# Side-chain variants of a nanobody against RelE

The starting design was a nanobody seated on a mostly helical face of RelE, an addiction module toxin from Pseudomonadota.

Target sequence: MLCVLDCWSGCVQLKIEWSETALQNLDEIIGYIFEANPTAALSMIDLVKDAAQNLAAMPYLGRIGRCSGTRELIVHPNYIIVYKVNIYSIVIVNVLHTRQLYPTI

Starting nanobody: QVQLVETGGGLVQPGGSLRLSCTASGFTFSRYAMNWVRQAPGKGLEWLSGISGLTQLSSYADSVKGRFTISRDNAKNTLYLQMNSLQPDDTAVYFCARSKGSGFGSNPGEYDYWGQGTQVTVSS

This is the structural model for those sequences.
């Protein structure tokens, strides 16, 4: 029961939006992995995209984040998604290495 | 040598559609984020949309969200912009631009290579 039907439009899910920062950081992470292991990089892309899409149906799956108003979803032992839950959307605000100090950039 | 060549501009009536293409050469296309930027007459540069290389995730300026769609075909080294519901305010020269690395941003000062641009005119 991950999807709510309304009277007029059928299944309503939150849409996933990606911030500029999240896209930049994900691209850097993927590019780094790709240099050493292209297969692992492509698998990581799928893993991150699938994890982000699960938030459309389960917006509170992640733990409460360190930054106010955010949540964190662990998608791989080394990587987390930082996101916000809005009324009609999930905003992916960052993708970070799990051992990284909070965003310094 | 890095080259970016835009095509597909032209004259269109309000409400019409155009698809712009940007053919890239001289670099590993899939390793760079790509952007569309426009400059209307008498105005500054306006970032419209960007798309990541490997992930192909994209973002849009509010002014074009819902009407424009960015995409890329890494096998053909080509960036696309599908423009729907065009209005006179969309009249501009449209440029494709390469980000300096794998990440993109909405700041045109961060782009290292630009095409020469293609004119789009929306007029009845």
């Amino acid at each position: 029961m991950l999807c709510v039907l309304d009277c007029w439009s059928g299944c309503v899910q939150l849409k996933i939006e990606w911030s500029e920062t999240a896209l930049q950081n994900l691209d850097e992470i993927i590019g780094y992995i790709f240099e050493a292991n292209p297969t692992a990089a492509l698998s990581m892309i799928d893993l991150v995209k699938d994890a982000a899409q699960n938030l459309a149906a389960m917006p509170y799956l992640g733990r409460i984040g360190r930054c106010s108003g955010t949540r964190e979803l662990i998608v791989h032992p080394n990587y987390i998604i930082v996101y916000k839950v809005n009324i009609y959307s999930i905003v992916i605000v960052n993708v970070l290495h799990t051992r990284q100090l909070y965003p310094t950039i | 040598q890095v080259q970016l060549v835009e095509t597909g501009g032209g004259l269109v009536q309000p409400g019409g559609s155009l698809r712009l293409s940007c053919t890239a050469s001289g670099f590993t296309f899939s390793r760079y984020a790509m952007n569309w930027v426009r400059q209307a007459p008498g105005k500054g540069l306006e970032w419209l949309s960007g798309i990541s290389g490997l992930t192909q995730l994209s973002s849009y300026a509010d002014s074009v969200k819902g009407r424009f769609t960015i995409s890329r075909d890494n096998a053909k080294n080509t960036l696309y912009l599908q423009m729907n519901s065009l209005q006179p305010d969309d009249t501009a020269v449209y440029f494709c631009a390469r980000s300096k690395g794998s990440g993109f941003g909405s700041n045109p000062g961060e782009y290292d290579y630009w095409g020469q641009g293609t004119q789009v005119t929306v007029s009845s």

Numbering runs sequentially along each chain and follows no antibody scheme. The nanobody's CDR2 loop supplied most of the interface, laying Leu54, Thr55 and Leu57 against largely hydrophobic surface while Ser52 and Thr55 hydrogen-bonded to RelE Asp27. CDR3 touched RelE Glu20, Leu23 and Gln24, and CDR1 added a salt bridge. Every structure, gain and loss described here was a computational estimate, not a measurement.

Each round mutated the reference, meaning the best nanobody up to that point.

## 1. S52Y, T55V and S102Y

Ser52 and Thr55 hydrogen-bonded to RelE Asp27, and Thr55 also lay against RelE Leu26 and Ile45. Ser102 only grazed the target. The predicted effect of the three mutations, judged against the starting design, was a reduction in binding. No reliable pose emerged, but disturbing both small hydroxyl side chains beside the aspartate was a plausible cost.

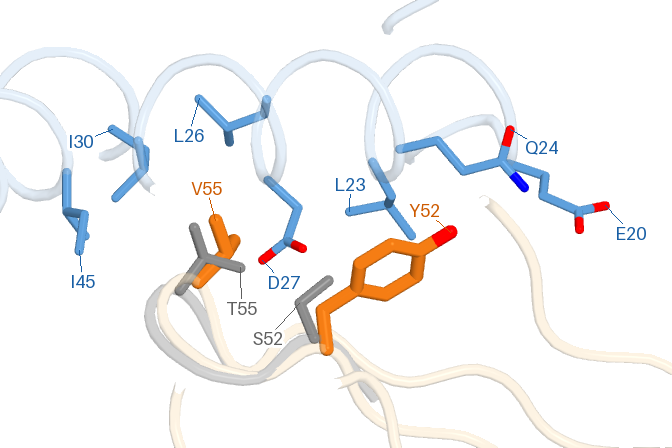
T55V and S52Y near RelE Leu23, Leu26 and Asp27, with old side chains gray, new ones orange and target residues blue. These views use one predicted model apiece and draw its polar contacts as dashes; the discussion ignores those that don't recur across predictions.

## 2. R31D and G103D

Arg31 formed the salt bridge to RelE Glu35, while Gly103 brushed RelE Asp27. In the model, this mutant looked like a step backward. Its placement was uncertain, though the new carboxylates may have been repelled by those acidic neighbours.

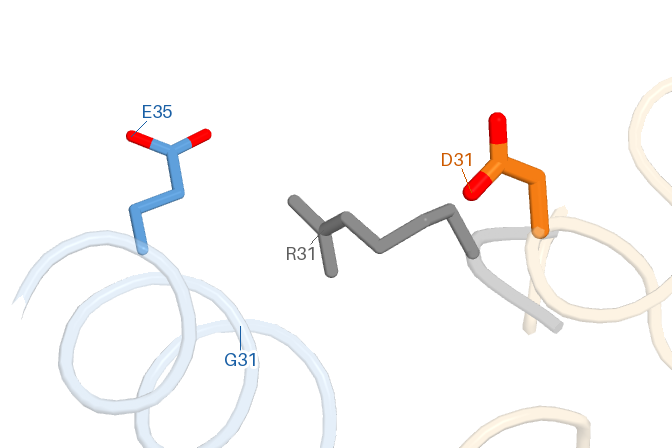
R31D beside RelE Gly31 and Glu35.

## 3. S102K and F104Y

Ser102 skimmed RelE Asp27 and Glu28, and Phe104 rested on RelE Leu23 with a backbone hydrogen bond to Gln24. Given these mutations, the nanobody was expected to bind worse. Without a dependable pose, the contacts offered no explanation.

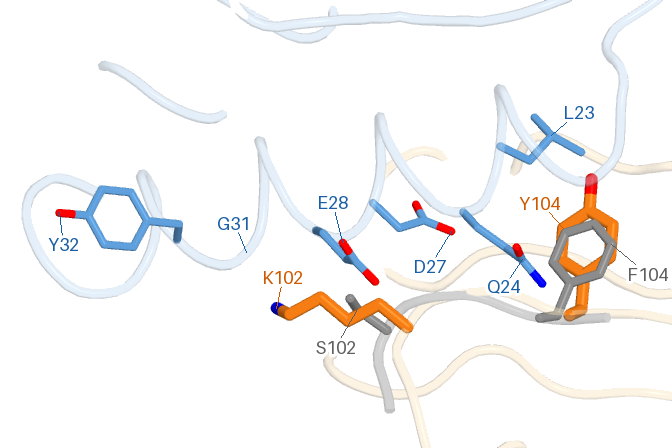
F104Y and S102K laid onto the reference pose, near RelE Leu23, Gln24, Asp27 and Glu28.

## 4. A33G, L57I and F104Y

Ala33 had no steady target contact, Leu57 touched RelE Trp18, Leu23 and Lys49, and Phe104 shared that leucine. Adding these mutations was predicted to make binding tighter, and the variant became the reference.

The nanobody shifted. Gly33 stayed out of contact, Ile57 kept RelE Trp18 and Leu23, and Tyr104 kept its packing but lost the bond to RelE Gln24. Gly53, Leu54 and Thr55 gained backbone hydrogen bonds to RelE Asp27, replacing the bond from Ser52. Cradling the carboxylate this way probably outweighed the loss of contacts with RelE Phe34 and Glu35, although no single mutation could be credited.

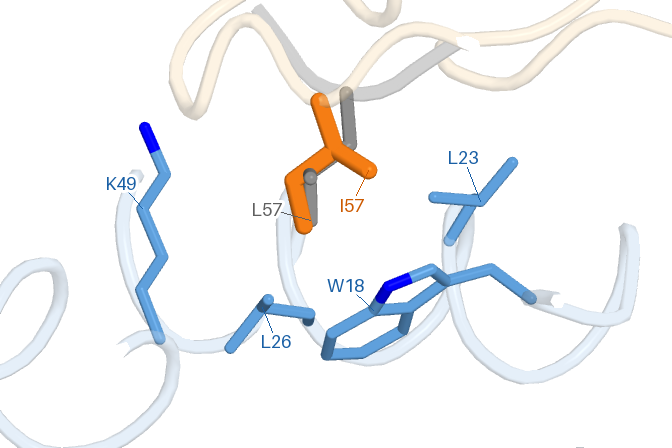
L57I among RelE Trp18, Leu23, Leu26 and Lys49.

## 5. T55F, K100Q and G101P

Thr55 now nestled against RelE Leu26, Ile30 and Ile45 while bonding to Asp27 and Lys49. Lys100 had no lasting contact, and Gly101 grazed RelE Gln24. With these mutations, predicted binding was far poorer, and no pose was trustworthy. Phenylalanine may have overfilled the threonine's niche, or proline may have distorted CDR3.

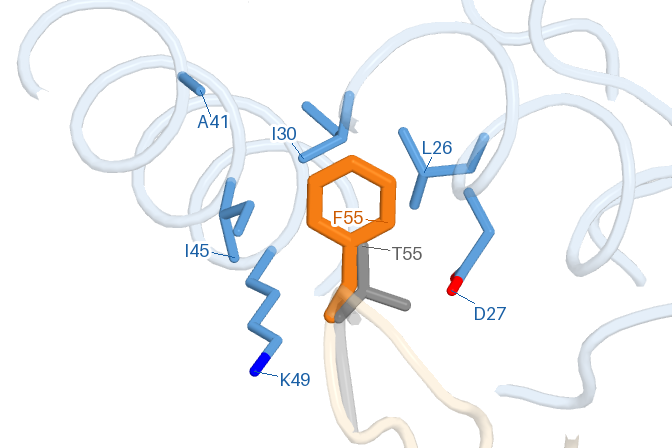
T55F laid onto the reference pose, near RelE Leu26, Asp27, Ile30 and Ile45.

## 6. Q56S and I57L

Gln56 just reached RelE Lys49, and Ile57 lay on RelE Trp18 and Leu23. The computed effect, judged against the reference, was a large reduction in binding. The pose was unresolved. The shifted loop perhaps preferred β-branched isoleucine, but Q56S could equally have been responsible.

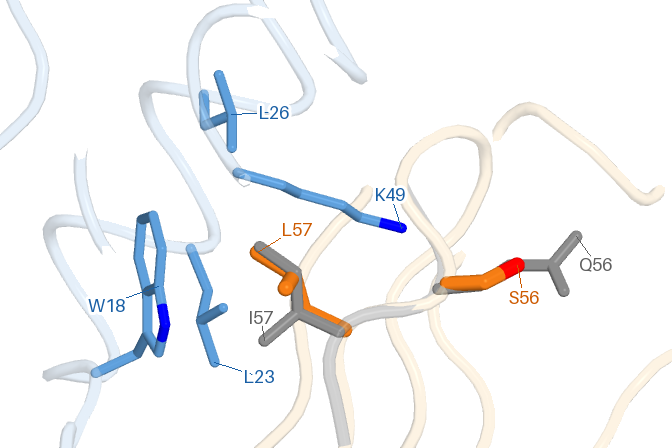
I57L and Q56S near RelE Trp18, Leu23 and Lys49.

## 7. G101R and D112A

Gly101 scarcely met RelE Gln24, and Asp112, also in CDR3, had no stable target contact. In the model, this mutant looked like a large improvement, and it became the reference.

Arg101 packed against RelE Gln24, which also gained a backbone hydrogen bond from the nanobody's Gly103. Ala112 remained off the interface. Both mutations made the nanobody more positive, which plausibly suited this acidic helix.

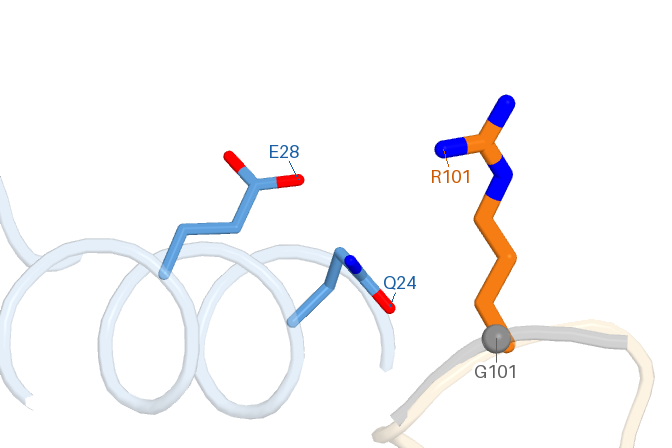
G101R beside RelE Gln24 and Glu28.

## 8. T55S, S102K and Y104F

Thr55 occupied its hydrophobic niche, Ser102 now hydrogen-bonded to RelE Gln24 and Asp27, and Tyr104 covered RelE Leu23. Given these mutations, the nanobody was expected to bind far worse.

Ser55 kept its hydrogen bonds but lost RelE Ile30, and Phe104 still covered the leucine. Lys102 lay along RelE Asp27 and Glu28 without the serine's bonds, and Gly103 lost its bond too. The unravelled CDR3 network was a likely cause.

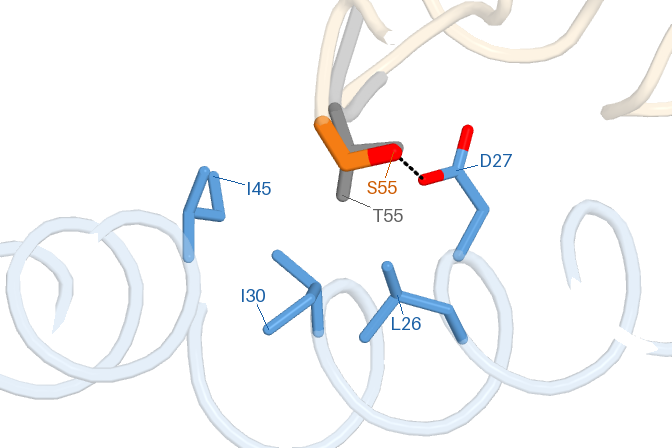
T55S among RelE Leu26, Asp27, Ile30 and Ile45.

## 9. G53Y and Q56W

Gly53 made a backbone hydrogen bond to RelE Asp27, and Gln56 brushed RelE Lys49. With both made aromatic, predicted binding was far poorer. No convincing pose was found, possibly because the closely fitted loop had no room for the rings.

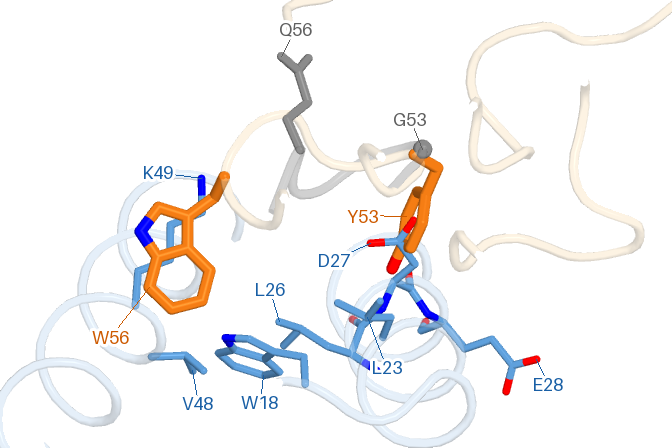
G53Y and Q56W laid onto the reference pose, near RelE Trp18, Asp27 and Lys49.

## 10. S52Q and G103A

Ser52 sat against RelE Leu23, and Gly103 bonded to RelE Gln24. The predicted effect of enlarging both was a large reduction in binding.

Gln52 gained a hydrogen bond to the backbone of RelE Leu23, but Gly53 and Leu54 lost theirs to RelE Asp27, and Ala103 kept only glancing contact. The added bulk seemed to lever both loops away.

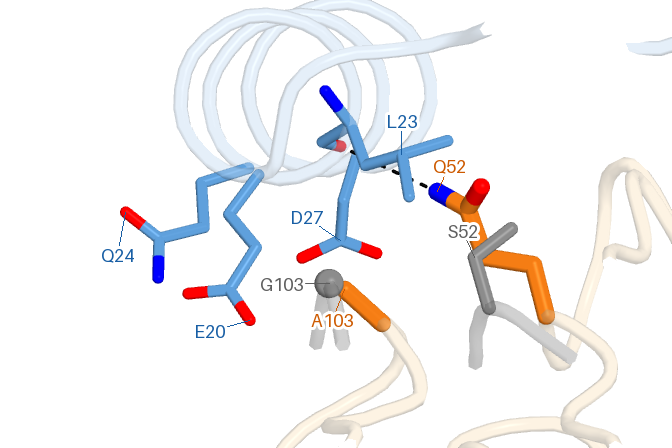
S52Q and G103A near RelE Leu23, Gln24 and Asp27.

## 11. S52W, R101Q and G105K

Ser52 and Arg101 leaned on RelE Leu23 and Gln24 respectively, while Gly105 skimmed RelE Glu20. In the model, this mutant looked like a long step backward. Its pose was indeterminate, leaving crowding by tryptophan and loss of the arginine as possible reasons.

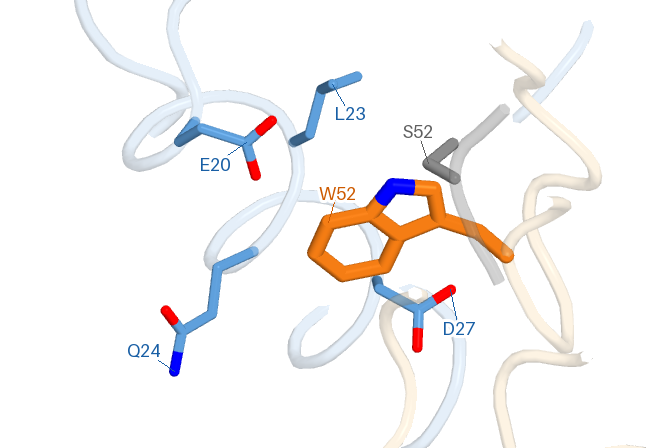
S52W near RelE Glu20, Leu23, Gln24 and Asp27.

## 12. G53N and Y104V

Gly53 helped hold RelE Asp27, and Tyr104 covered RelE Leu23. Adding these mutations was predicted to make binding much weaker, and no clear pose resulted. Asparagine may have strained a turn suited to glycine, while valine offered less surface than a ring.

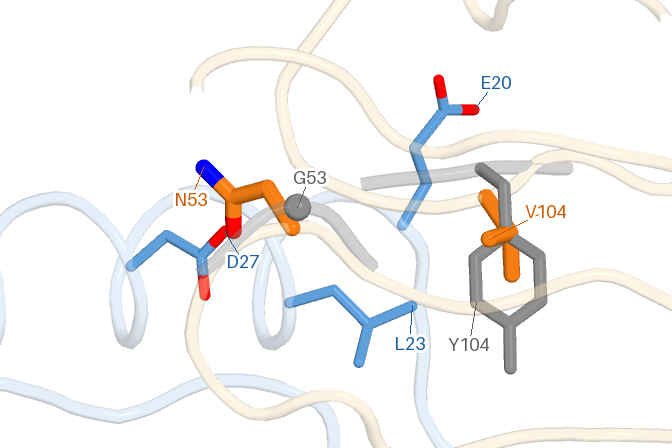
Y104V and G53N laid onto the reference pose, near RelE Glu20, Leu23 and Asp27.

## 13. L54I and T55S

Leu54 lay against RelE Asp27 and Ile30, and Thr55 against RelE Leu26, Ile30 and Ile45. Both bonded to the aspartate. With these mutations, predicted binding was better, and the variant became the reference.

Ile54 kept the leucine's contacts. Ser55 still held RelE Asp27 but gave up Ile30 and the bond to Lys49, and the nanobody's Ser102 lost a side-chain bond to RelE Gln24. The contacts did not explain the gain, though it suggested that T55S alone had not caused the loss in round 8.

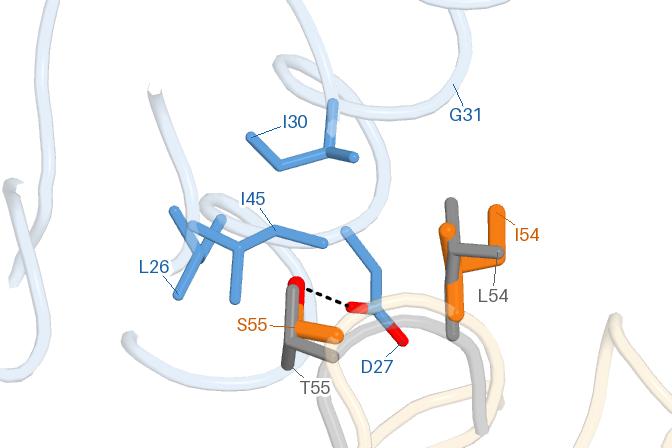
T55S and L54I near RelE Leu26, Asp27, Ile30 and Ile45.

## 14. S52Y, S55M and G105K

Ser52 touched RelE Leu23, Ser55 bonded to RelE Asp27, and Gly105 grazed RelE Glu20. The computed effect, judged against the new reference, was a large reduction in binding. The variant could not be placed reliably. Crowding in CDR2 and loss of the Ser55 hydroxyl were both plausible causes.

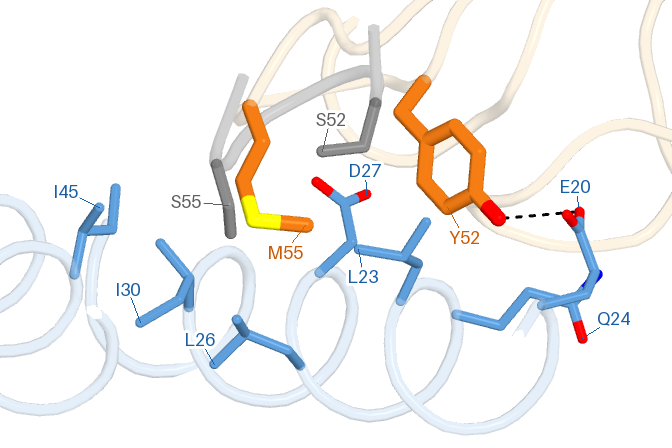
S55M and S52Y near RelE Leu23, Leu26, Asp27 and Ile45.

## 15. S52N and S55G

Ser52 rested on RelE Leu23, while Ser55 met RelE Leu26, Asp27 and Ile45. Given these mutations, the nanobody was expected to bind far worse. The pose was uncertain, but glycine presumably forfeited both packing and a hydrogen bond, and asparagine may have been too large.

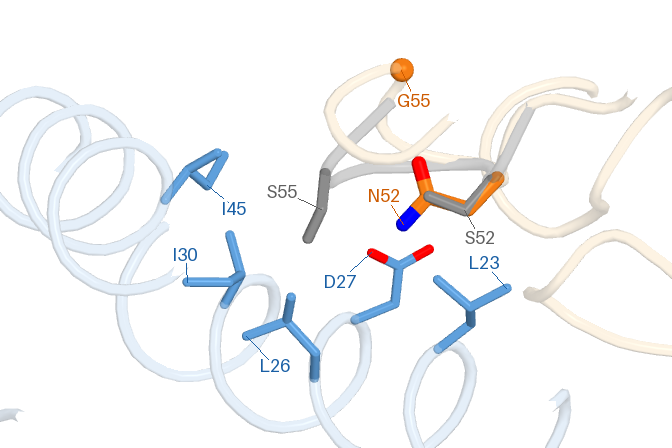
S55G and S52N laid onto the reference pose, near RelE Leu23, Leu26, Asp27 and Ile45.

## 16. I54H and Y104V

Ile54 lay on RelE Asp27 and Ile30, and Tyr104 on RelE Leu23. In the model, this mutant looked like a major setback. It had no settled pose, and poorer hydrophobic cover at either site was a possible reason.

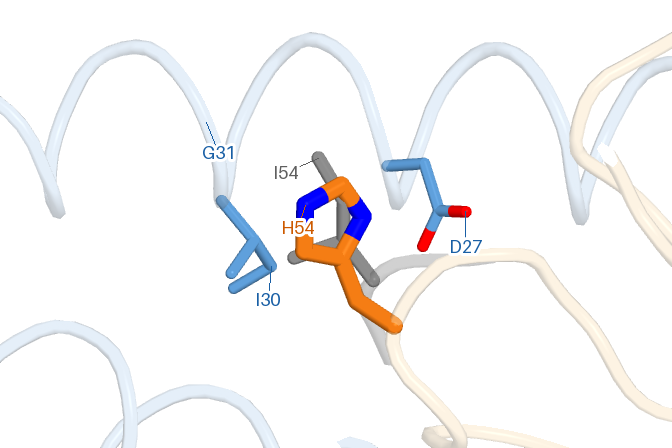
I54H laid onto the reference pose, near RelE Asp27, Ile30 and Gly31.

## The highest-ranked design and what RelE favored

The round 13 variant ranked best, with a confidently modelled interface and predicted binding far better than the start. It carried A33G, L54I, T55S, L57I, G101R, F104Y and D112A.

Final nanobody: QVQLVETGGGLVQPGGSLRLSCTASGFTFSRYGMNWVRQAPGKGLEWLSGISGISQISSYADSVKGRFTISRDNAKNTLYLQMNSLQPDDTAVYFCARSKRSGYGSNPGEYAYWGQGTQVTVSS

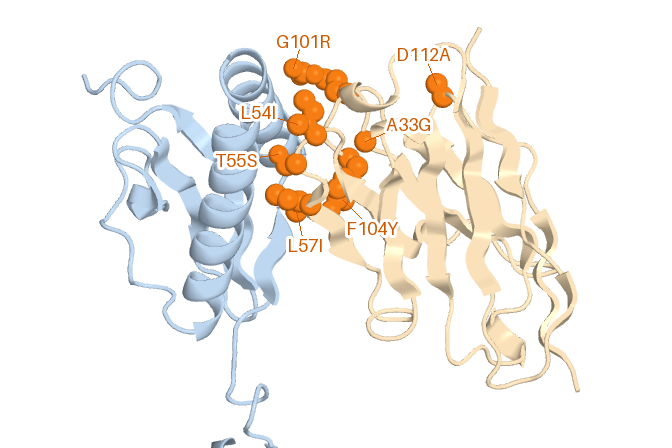
The final complex, with RelE pale blue, the nanobody pale orange and side chains that differ from the start as orange spheres.

The predictions favored a compact CDR2 whose backbone at positions 53 to 55 wrapped RelE Asp27, with serine at 52, glycine at 53 and a small hydroxyl side chain at 55. Around this polar centre they favored hydrophobic cover: isoleucine at 54 over RelE Ile30, isoleucine at 57 over RelE Trp18 and Leu23, and an aromatic ring at 104 on that same leucine.

In CDR3, they favored Ser102 and Gly103 for hydrogen bonds to RelE Gln24, together with Arg101, which in the final model formed a salt bridge to RelE Glu28. Framework Asp62 paired with RelE Lys15, while the nanobody's Glu110 remained close to the like-charged RelE Glu20.

The predictions disfavored variants with bulk at 52, 53, 55 or 103, lysine at 102, no hydroxyl at 55, or added acids facing the acidic helix. Because every round combined mutations, each of these preferences remained an inference.